Shaping a nanobody to a helix and strand of a Pseudomonas histidine kinase

The site on this Pseudomonas histidine kinase poses a problem of mixed chemistry. A helix and a neighbouring strand present greasy side chains among polar and charged ones, so a binder has to cover the former without stranding the latter. All structures and binding effects described here are computed, and none is measured.

The target sequence is: MHQPYVLIHQARPSHQILLHQALNAQGMFHVRISETSADLDACLNADHRPDLLILDHAMPTRAGLALLEQQHRTRALLFVGQATPERRNLAQEARNRGLWVLAELPWPLSMPSLQRALQALQVRPWRRIQTVTSAPHAH

The starting binder, a 114-residue nanobody, is: QVQLVESGGGLVQAGGSLRLSCAASGSISSSRTMGWYRQAPGKQRELVAAISSDGTIIYADSVKGRFTLSRDNAKNTVYLQMNSLKPEDTAVYYCNVFGRDDYWGQGTQVTVSS

Co-folded model of the target and the binder:
Amino acid sequence: MHQPYVLIHQARPSHQILLHQALNAQGMFHVRISETSADLDACLNADHRPDLLILDHAMPTRAGLALLEQQHRTRALLFVGQATPERRNLAQEARNRGLWVLAELPWPLSMPSLQRALQALQVRPWRRIQTVTSAPHAH
Amino acid sequence: QVQLVESGGGLVQAGGSLRLSCAASGSISSSRTMGWYRQAPGKQRELVAAISSDGTIIYADSVKGRFTLSRDNAKNTVYLQMNSLKPEDTAVYYCNVFGRDDYWGQGTQVTVSS
Repeated sequence: MHQPYVLIHQARPSHQILLHQALNAQGMFHVRISETSADLDACLNADHRPDLLILDHAMPTRAGLALLEQQHRTRALLFVGQATPERRNLAQEARNRGLWVLAELPWPLSMPSLQRALQALQVRPWRRIQTVTSAPHAH
Repeated sequence: QVQLVESGGGLVQAGGSLRLSCAASGSISSSRTMGWYRQAPGKQRELVAAISSDGTIIYADSVKGRFTLSRDNAKNTVYLQMNSLKPEDTAVYYCNVFGRDDYWGQGTQVTVSS
């Protein structure tokens, strides 16, 4: 039984707790929190990388853009929080870079909206997409 | 590595009180959140209360005003004081520590009879 590995990176501790609760309610139990940039870097550089990275939509734009350059270490992104209209939309920047953004969800968190986003992840688990036929770069 | 030891569960009459405790062995970093979830038969596991390293506390709406979560950082222990207990509070209560790793206790049964 495969459990997607979810990493939460949110600035407010209350949002970290609420997301942990929401993921458990959806049957996702492999959930970790990174509270600092160092924690995030350590998690993204570990041998077992997250399947889903949940980012704070309100994070500073420069920090978010820098993170997106190393985001190829995760399969999917979910943005939670309020995007600032006066700044670049980090979710759109991720899409422009070809990253898989499941959704942009505001606070307060809608459980039906979260469930729909997470269902997309479970339909295409990245470790289960591999077929017995060779990829163009495999021998 | 963190191990969680839960205590304080049991059978109590409606309107009564129980105090749950959960002691975490090992080092708890400031990034760790500790708290309690519960699961009743046939229901999803739900948050009861949790406290972050900075002291932020979140309660489920169904327990606000009746339950109080506190933490003794020196002992790496959280306490859940449950007052004005109701039959719908009947569940297995699980201690949880999560952060970069996610740890769960074995659970302690709380049964509230009418």

Numbering runs sequentially along each chain and follows no antibody scheme. At the outset, the binder's CDR1 and CDR2 loops lie against the target helix around I17, CDR3 runs beside the strand at I33, and framework residues meet target H20, Q21, N24 and F29. Each candidate adds mutations to the running best.

S31R/D102N is predicted to be a strongly affinity-reducing change. Binder S31 in CDR1 has no lasting contact, and D102 in CDR3 only grazes target H20, F29 and V31. The variant has no reliable pose, and such sparse starting contacts do not explain why.

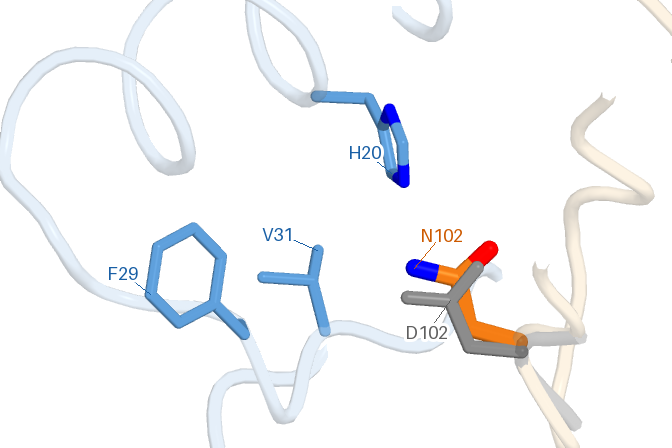
D102N is laid onto the earlier pose near target H20, F29 and V31, with the old side chain gray, the new one orange and target residues blue. Only one of the repeated predictions is pictured each time, with dashes for its possible hydrogen bonds; the discussion ignores those that don't recur across predictions.

I58S/F98E/G99L is expected to make a far looser binder than the running best. Binder I58 in CDR2 rests on target S14 and I17. In CDR3, F98 covers target I17, H20 and I33, while G99 hydrogen-bonds backbone to backbone with I33. No dependable pose remains. Losing greasy contacts, placing a charge among them and crowding the strand could each contribute.

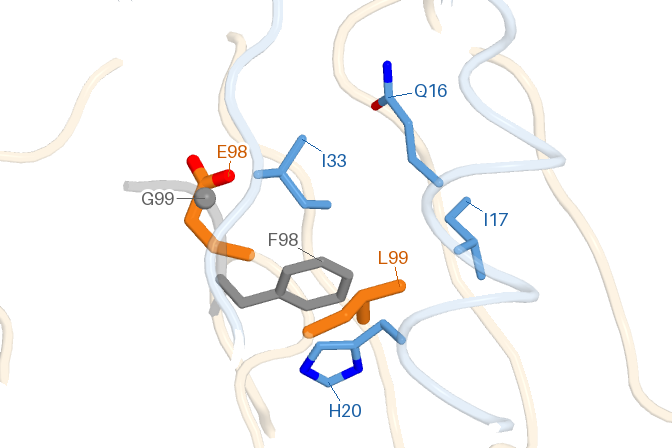
F98E/G99L is laid onto the earlier pose beside target Q16, I17, H20 and I33.

T33Y/I57T makes predicted binding stronger and becomes the running best. Binder T33 in CDR1 touches only target I17, whereas Y33 lies against Q16, I17 and I33 and hydrogen-bonds to Q16 and the P13 backbone. Position 57 in CDR2 makes no lasting contact before or after. The pose shifts: binder R32, Q44 and F98 gain packing on target I33, A25 and V31, respectively, while binder R45 loses its hydrogen bond, A50 leaves target I17 and I58 leaves target S14. Tyrosine's broad ring and polar tip plausibly suit this mixed surface, although neither mutation is tested alone.

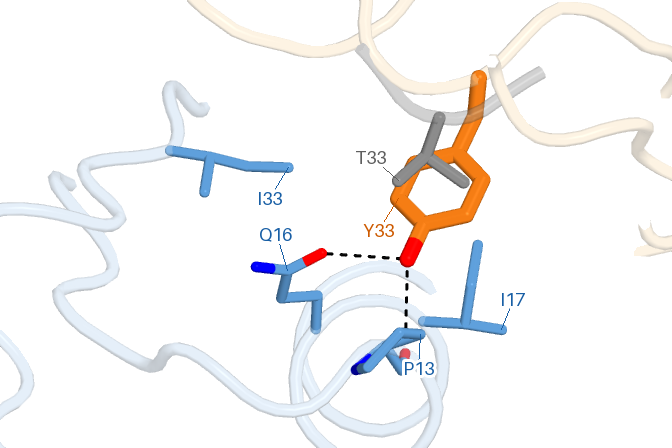
T33Y is shown with target P13, Q16, I17 and I33.

Introduced into the binder, Y33E/I58E gives a predicted affinity that is badly compromised. Both positions leave target I17, and the binder adopts a different pose. Binder E33 forms a salt bridge with target R12 and hydrogen-bonds to S14, while E58 hydrogen-bonds to target H15 and lies against W107. These new polar partners apparently cannot make up for the original packing.

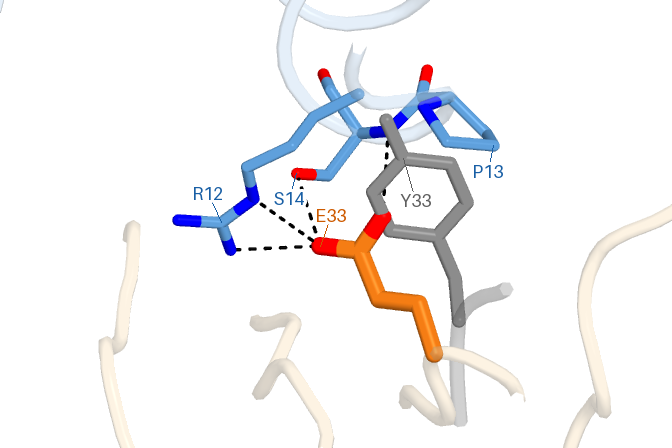
Y33E is shown near target R12, P13 and S14, with the old binder laid onto the new pose.

The S31R/D54K/D102N variant is predicted to bind much less strongly. Neither binder S31 nor D54, in CDR2, holds a steady contact, but D102 now hydrogen-bonds to target H20 and the V31 backbone. The variant finds no convincing pose. S31R and D102N have now fared poorly together on both backgrounds, which does not separate their effects.

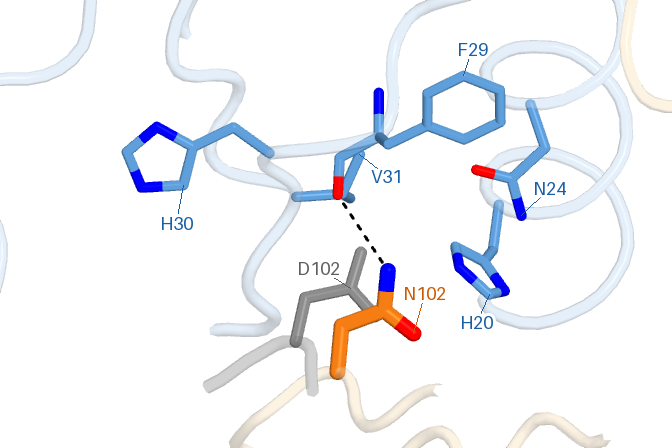
D102N is shown with target H20, N24, F29, H30 and V31.

Judged against the running best, the F98Y/G99T variant's modelled hold on the target is far looser. Binder F98 sits against target H20, V31, R32 and I33, next to the backbone bond from G99, and the variant cannot be placed with confidence. An added hydroxyl may fit poorly there, or a branched threonine may obstruct the close approach that glycine allows.

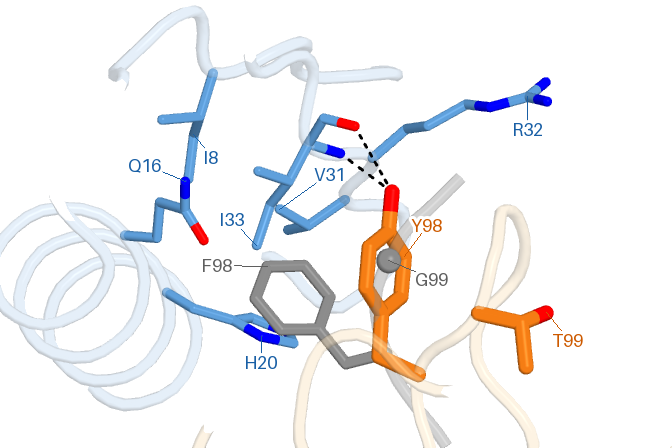
F98Y/G99T is shown among target I8, Q16, H20, V31, R32 and I33.

F98V/D101I/D102M is a sharply affinity-reducing change in the model. It shrinks the binder's F98 ring and removes both the salt bridge from D101 to target R32 and the hydrogen-bonding side chain of D102. No reliable pose emerges, suggesting that aliphatic groups are poor substitutes for this mix of aromatic and polar CDR3 contacts.

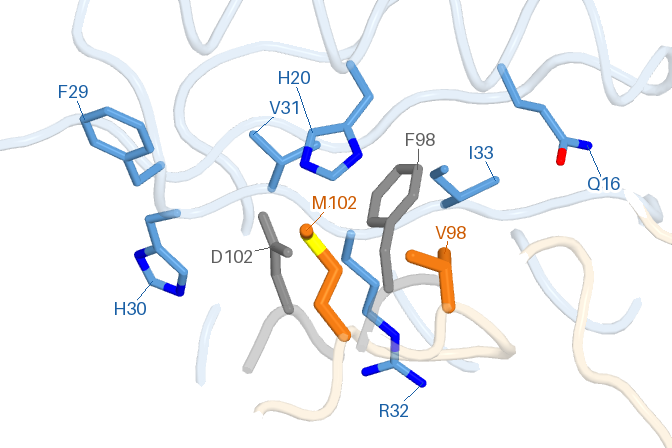
F98V/D102M is shown with target Q16, H20, F29, H30, V31, R32 and I33.

G99Y/D101E is expected to make the binder much looser, and its pose is uncertain. Glutamate keeps the charge that binder D101 offers target R32, though with longer reach. Tyrosine adds a large ring where binder G99 meets the target I33 backbone. That bulk is the more obvious suspect, but the pair cannot be disentangled.

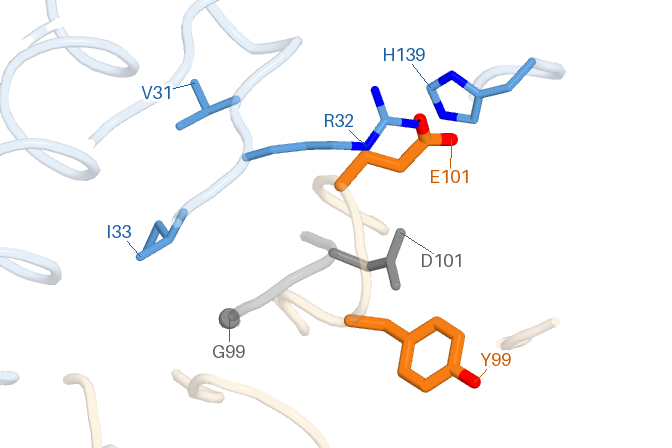
G99Y/D101E is shown with target V31, R32, I33 and H139.

F98L/R100W/D101N makes computed binding far weaker. Besides exchanging the binder's F98 ring for leucine, it removes the charges that pair binder R100 with target D39 and binder D101 with target R32. No trustworthy pose results, so lost ring packing, lost charge pairing and tryptophan's bulk all remain possible causes.

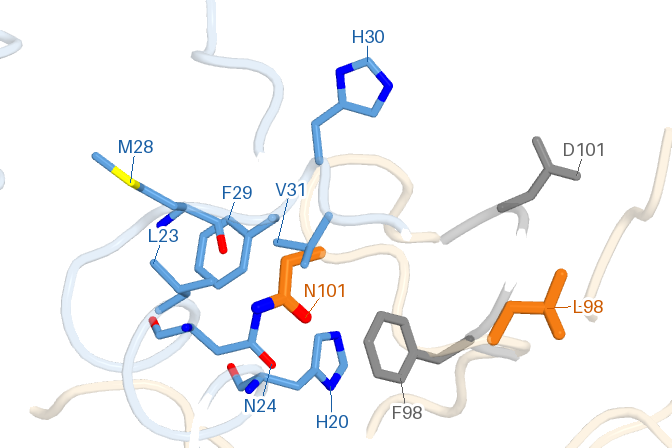
F98L/D101N is laid onto the earlier pose near target H20, L23, N24, F29 and V31.

With R32K/N96D/D101L, the expected affinity is severely compromised. Binder R32 in CDR1 lies on target I33 and pairs with E35, N96 in CDR3 brushes target H20, and D101 pairs with target R32. The variant has no well-defined pose. Lysine retains the charge but lacks arginine's flat, broad end, which may matter, as may the added acid or the lost one.

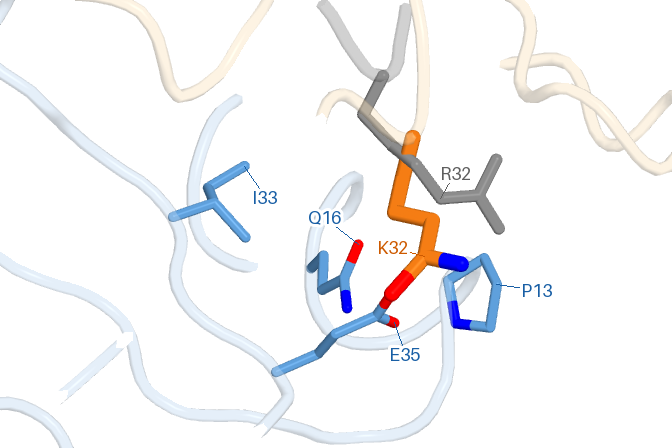
Binder R32K is shown with target P13, Q16, I33 and E35.

The D54K/R100S/D102N variant is predicted to bind more strongly, and it becomes the running best, retaining T33Y/I57T. Binder position 54 still makes no steady contact. Binder R100 has a salt bridge to target D39 and a backbone bond to target R32; S100 instead bonds backbone to backbone with I33. Binder N102 gives up the aspartate's bonds to target H20 and V31, reaching the F29 backbone while still resting on V31. Binder F98 trades target V31 for I17, binder R32 lifts off target I33, and Y33 loses its bond to target P13.

A smaller residue at 100 may let CDR3 settle along the strand. The earlier S31R/D54K/D102N candidate shares both other mutations, so the difference lies in adding R100S, omitting S31R, or both.

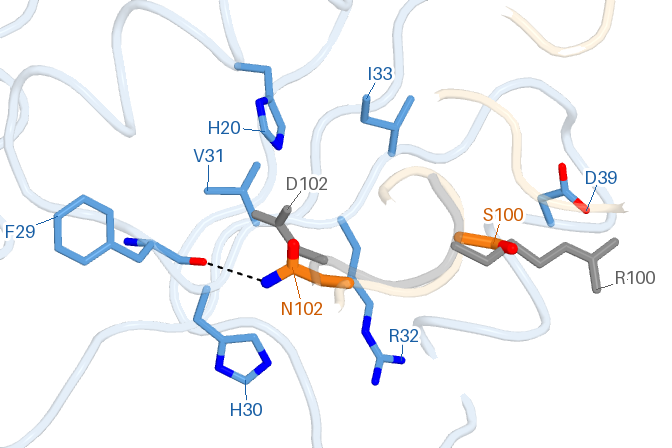
R100S/D102N is shown with target H20, F29, H30, V31, R32, I33 and D39.

Against this running best, the I58Y/F98V/S100H variant's predicted hold is much looser. Binder Y58 keeps target I17 and adds L18, but V98 retains only I17, losing the ring's contacts with H20 and I33. Binder H100 has no lasting contact in place of serine's backbone bond. The pose shifts, and despite new packing on target P13 and F29, binder Y33 loses target Q16 and I33 and binder Y37 loses its bond to N24. Gains around the edges seem not to repay a weakened centre.

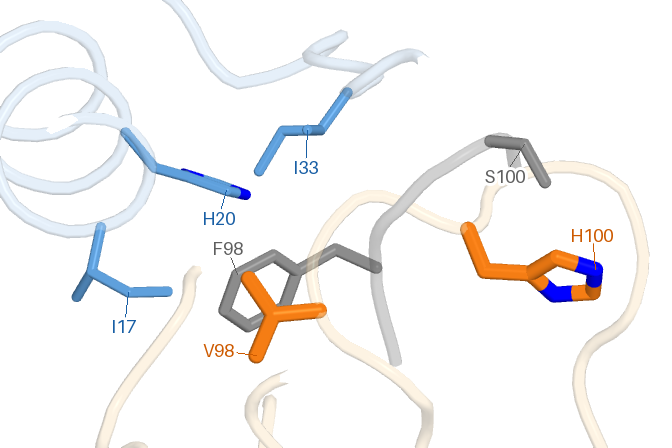
F98V/S100H is shown with target I17, H20 and I33.

Y33R/G99A is computed to reduce affinity greatly and yields no credible pose. Binder Y33 hydrogen-bonds to target Q16 and covers I17 and I33, a greasy patch that arginine probably suits less well. Even alanine's methyl group may also disturb the backbone pairing of binder position 99 with target I33.

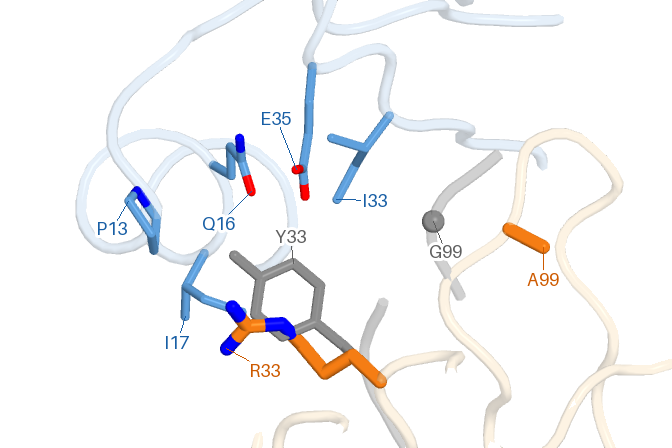
Y33R/G99A is laid onto the earlier pose near target P13, Q16, I17, I33 and E35.

Y33Q/D101Y/N102F is expected to make a far looser binder, with no dependable pose. Glutamine can hydrogen-bond but lacks the ring that binder Y33 lays on target I17 and I33. Binder D101 now only skims target R32, while phenylalanine at 102 cannot reproduce an asparagine side chain's hydrogen bonding near target F29. The added rings may also crowd CDR3.

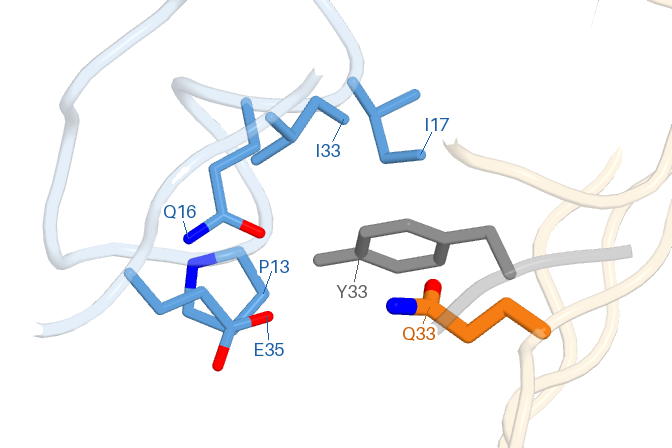
Y33Q is laid onto the earlier pose near target P13, Q16, I17, I33 and E35.

R32M/I58L/G99Q makes predicted binding much weaker, and the variant cannot be reliably placed. Methionine cannot form the salt bridges that binder R32 makes with target E35 and D39, and glutamine adds bulk where binder G99 meets the strand. Either seems more disruptive than reshaping binder I58 on target I17, though none is isolated.

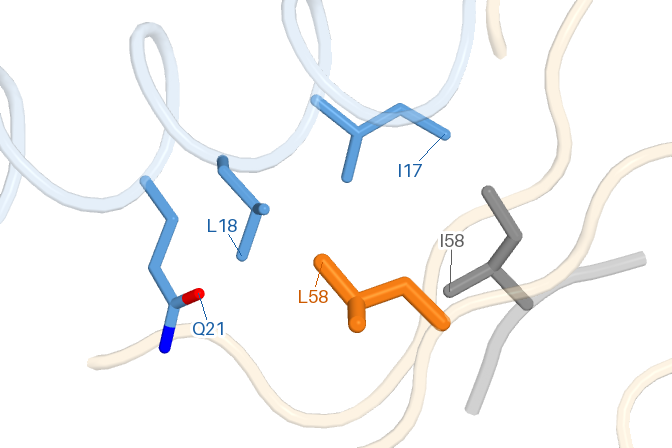
I58L is shown with target I17, L18 and Q21.

The best design overall carries T33Y/D54K/I57T/R100S/D102N. It has a confidently modelled interface and is predicted to bind far better than the start.

Its sequence is: QVQLVESGGGLVQAGGSLRLSCAASGSISSSRYMGWYRQAPGKQRELVAAISSKGTTIYADSVKGRFTLSRDNAKNTVYLQMNSLKPEDTAVYYCNVFGSDNYWGQGTQVTVSS

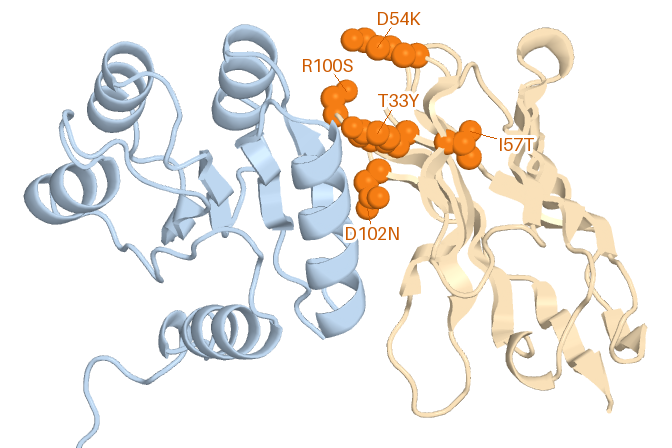
The whole final complex shows the target in pale blue and the binder in pale orange, with side chains that differ from the start as orange spheres.

The predictions favor a binder that covers target I17, H20 and I33 while pairing with the strand's backbone. On the binder, that means tyrosine at 33, whose hydroxyl can also reach target Q16, phenylalanine at 98 and a greasy isoleucine at 58. Along the strand, they favor glycine at 99, a small serine at 100 and a compact polar residue at 102, with arginine at 32 facing target E35 and D39. Binder framework residues Y37, Q44, R45, L47 and W104, never mutated here, complete the interface across target H20, Q21, N24, A25 and F29.

The predictions disfavor charges on the greasy patch, replacement of either central ring, any side chain at binder position 99 and bulky rings at 100 or 102. Candidates that alter binder S31 or D101 also fare poorly, for less clear reasons. Because every candidate combines mutations, these preferences are inferences from patterns, and no single substitution is established as the cause.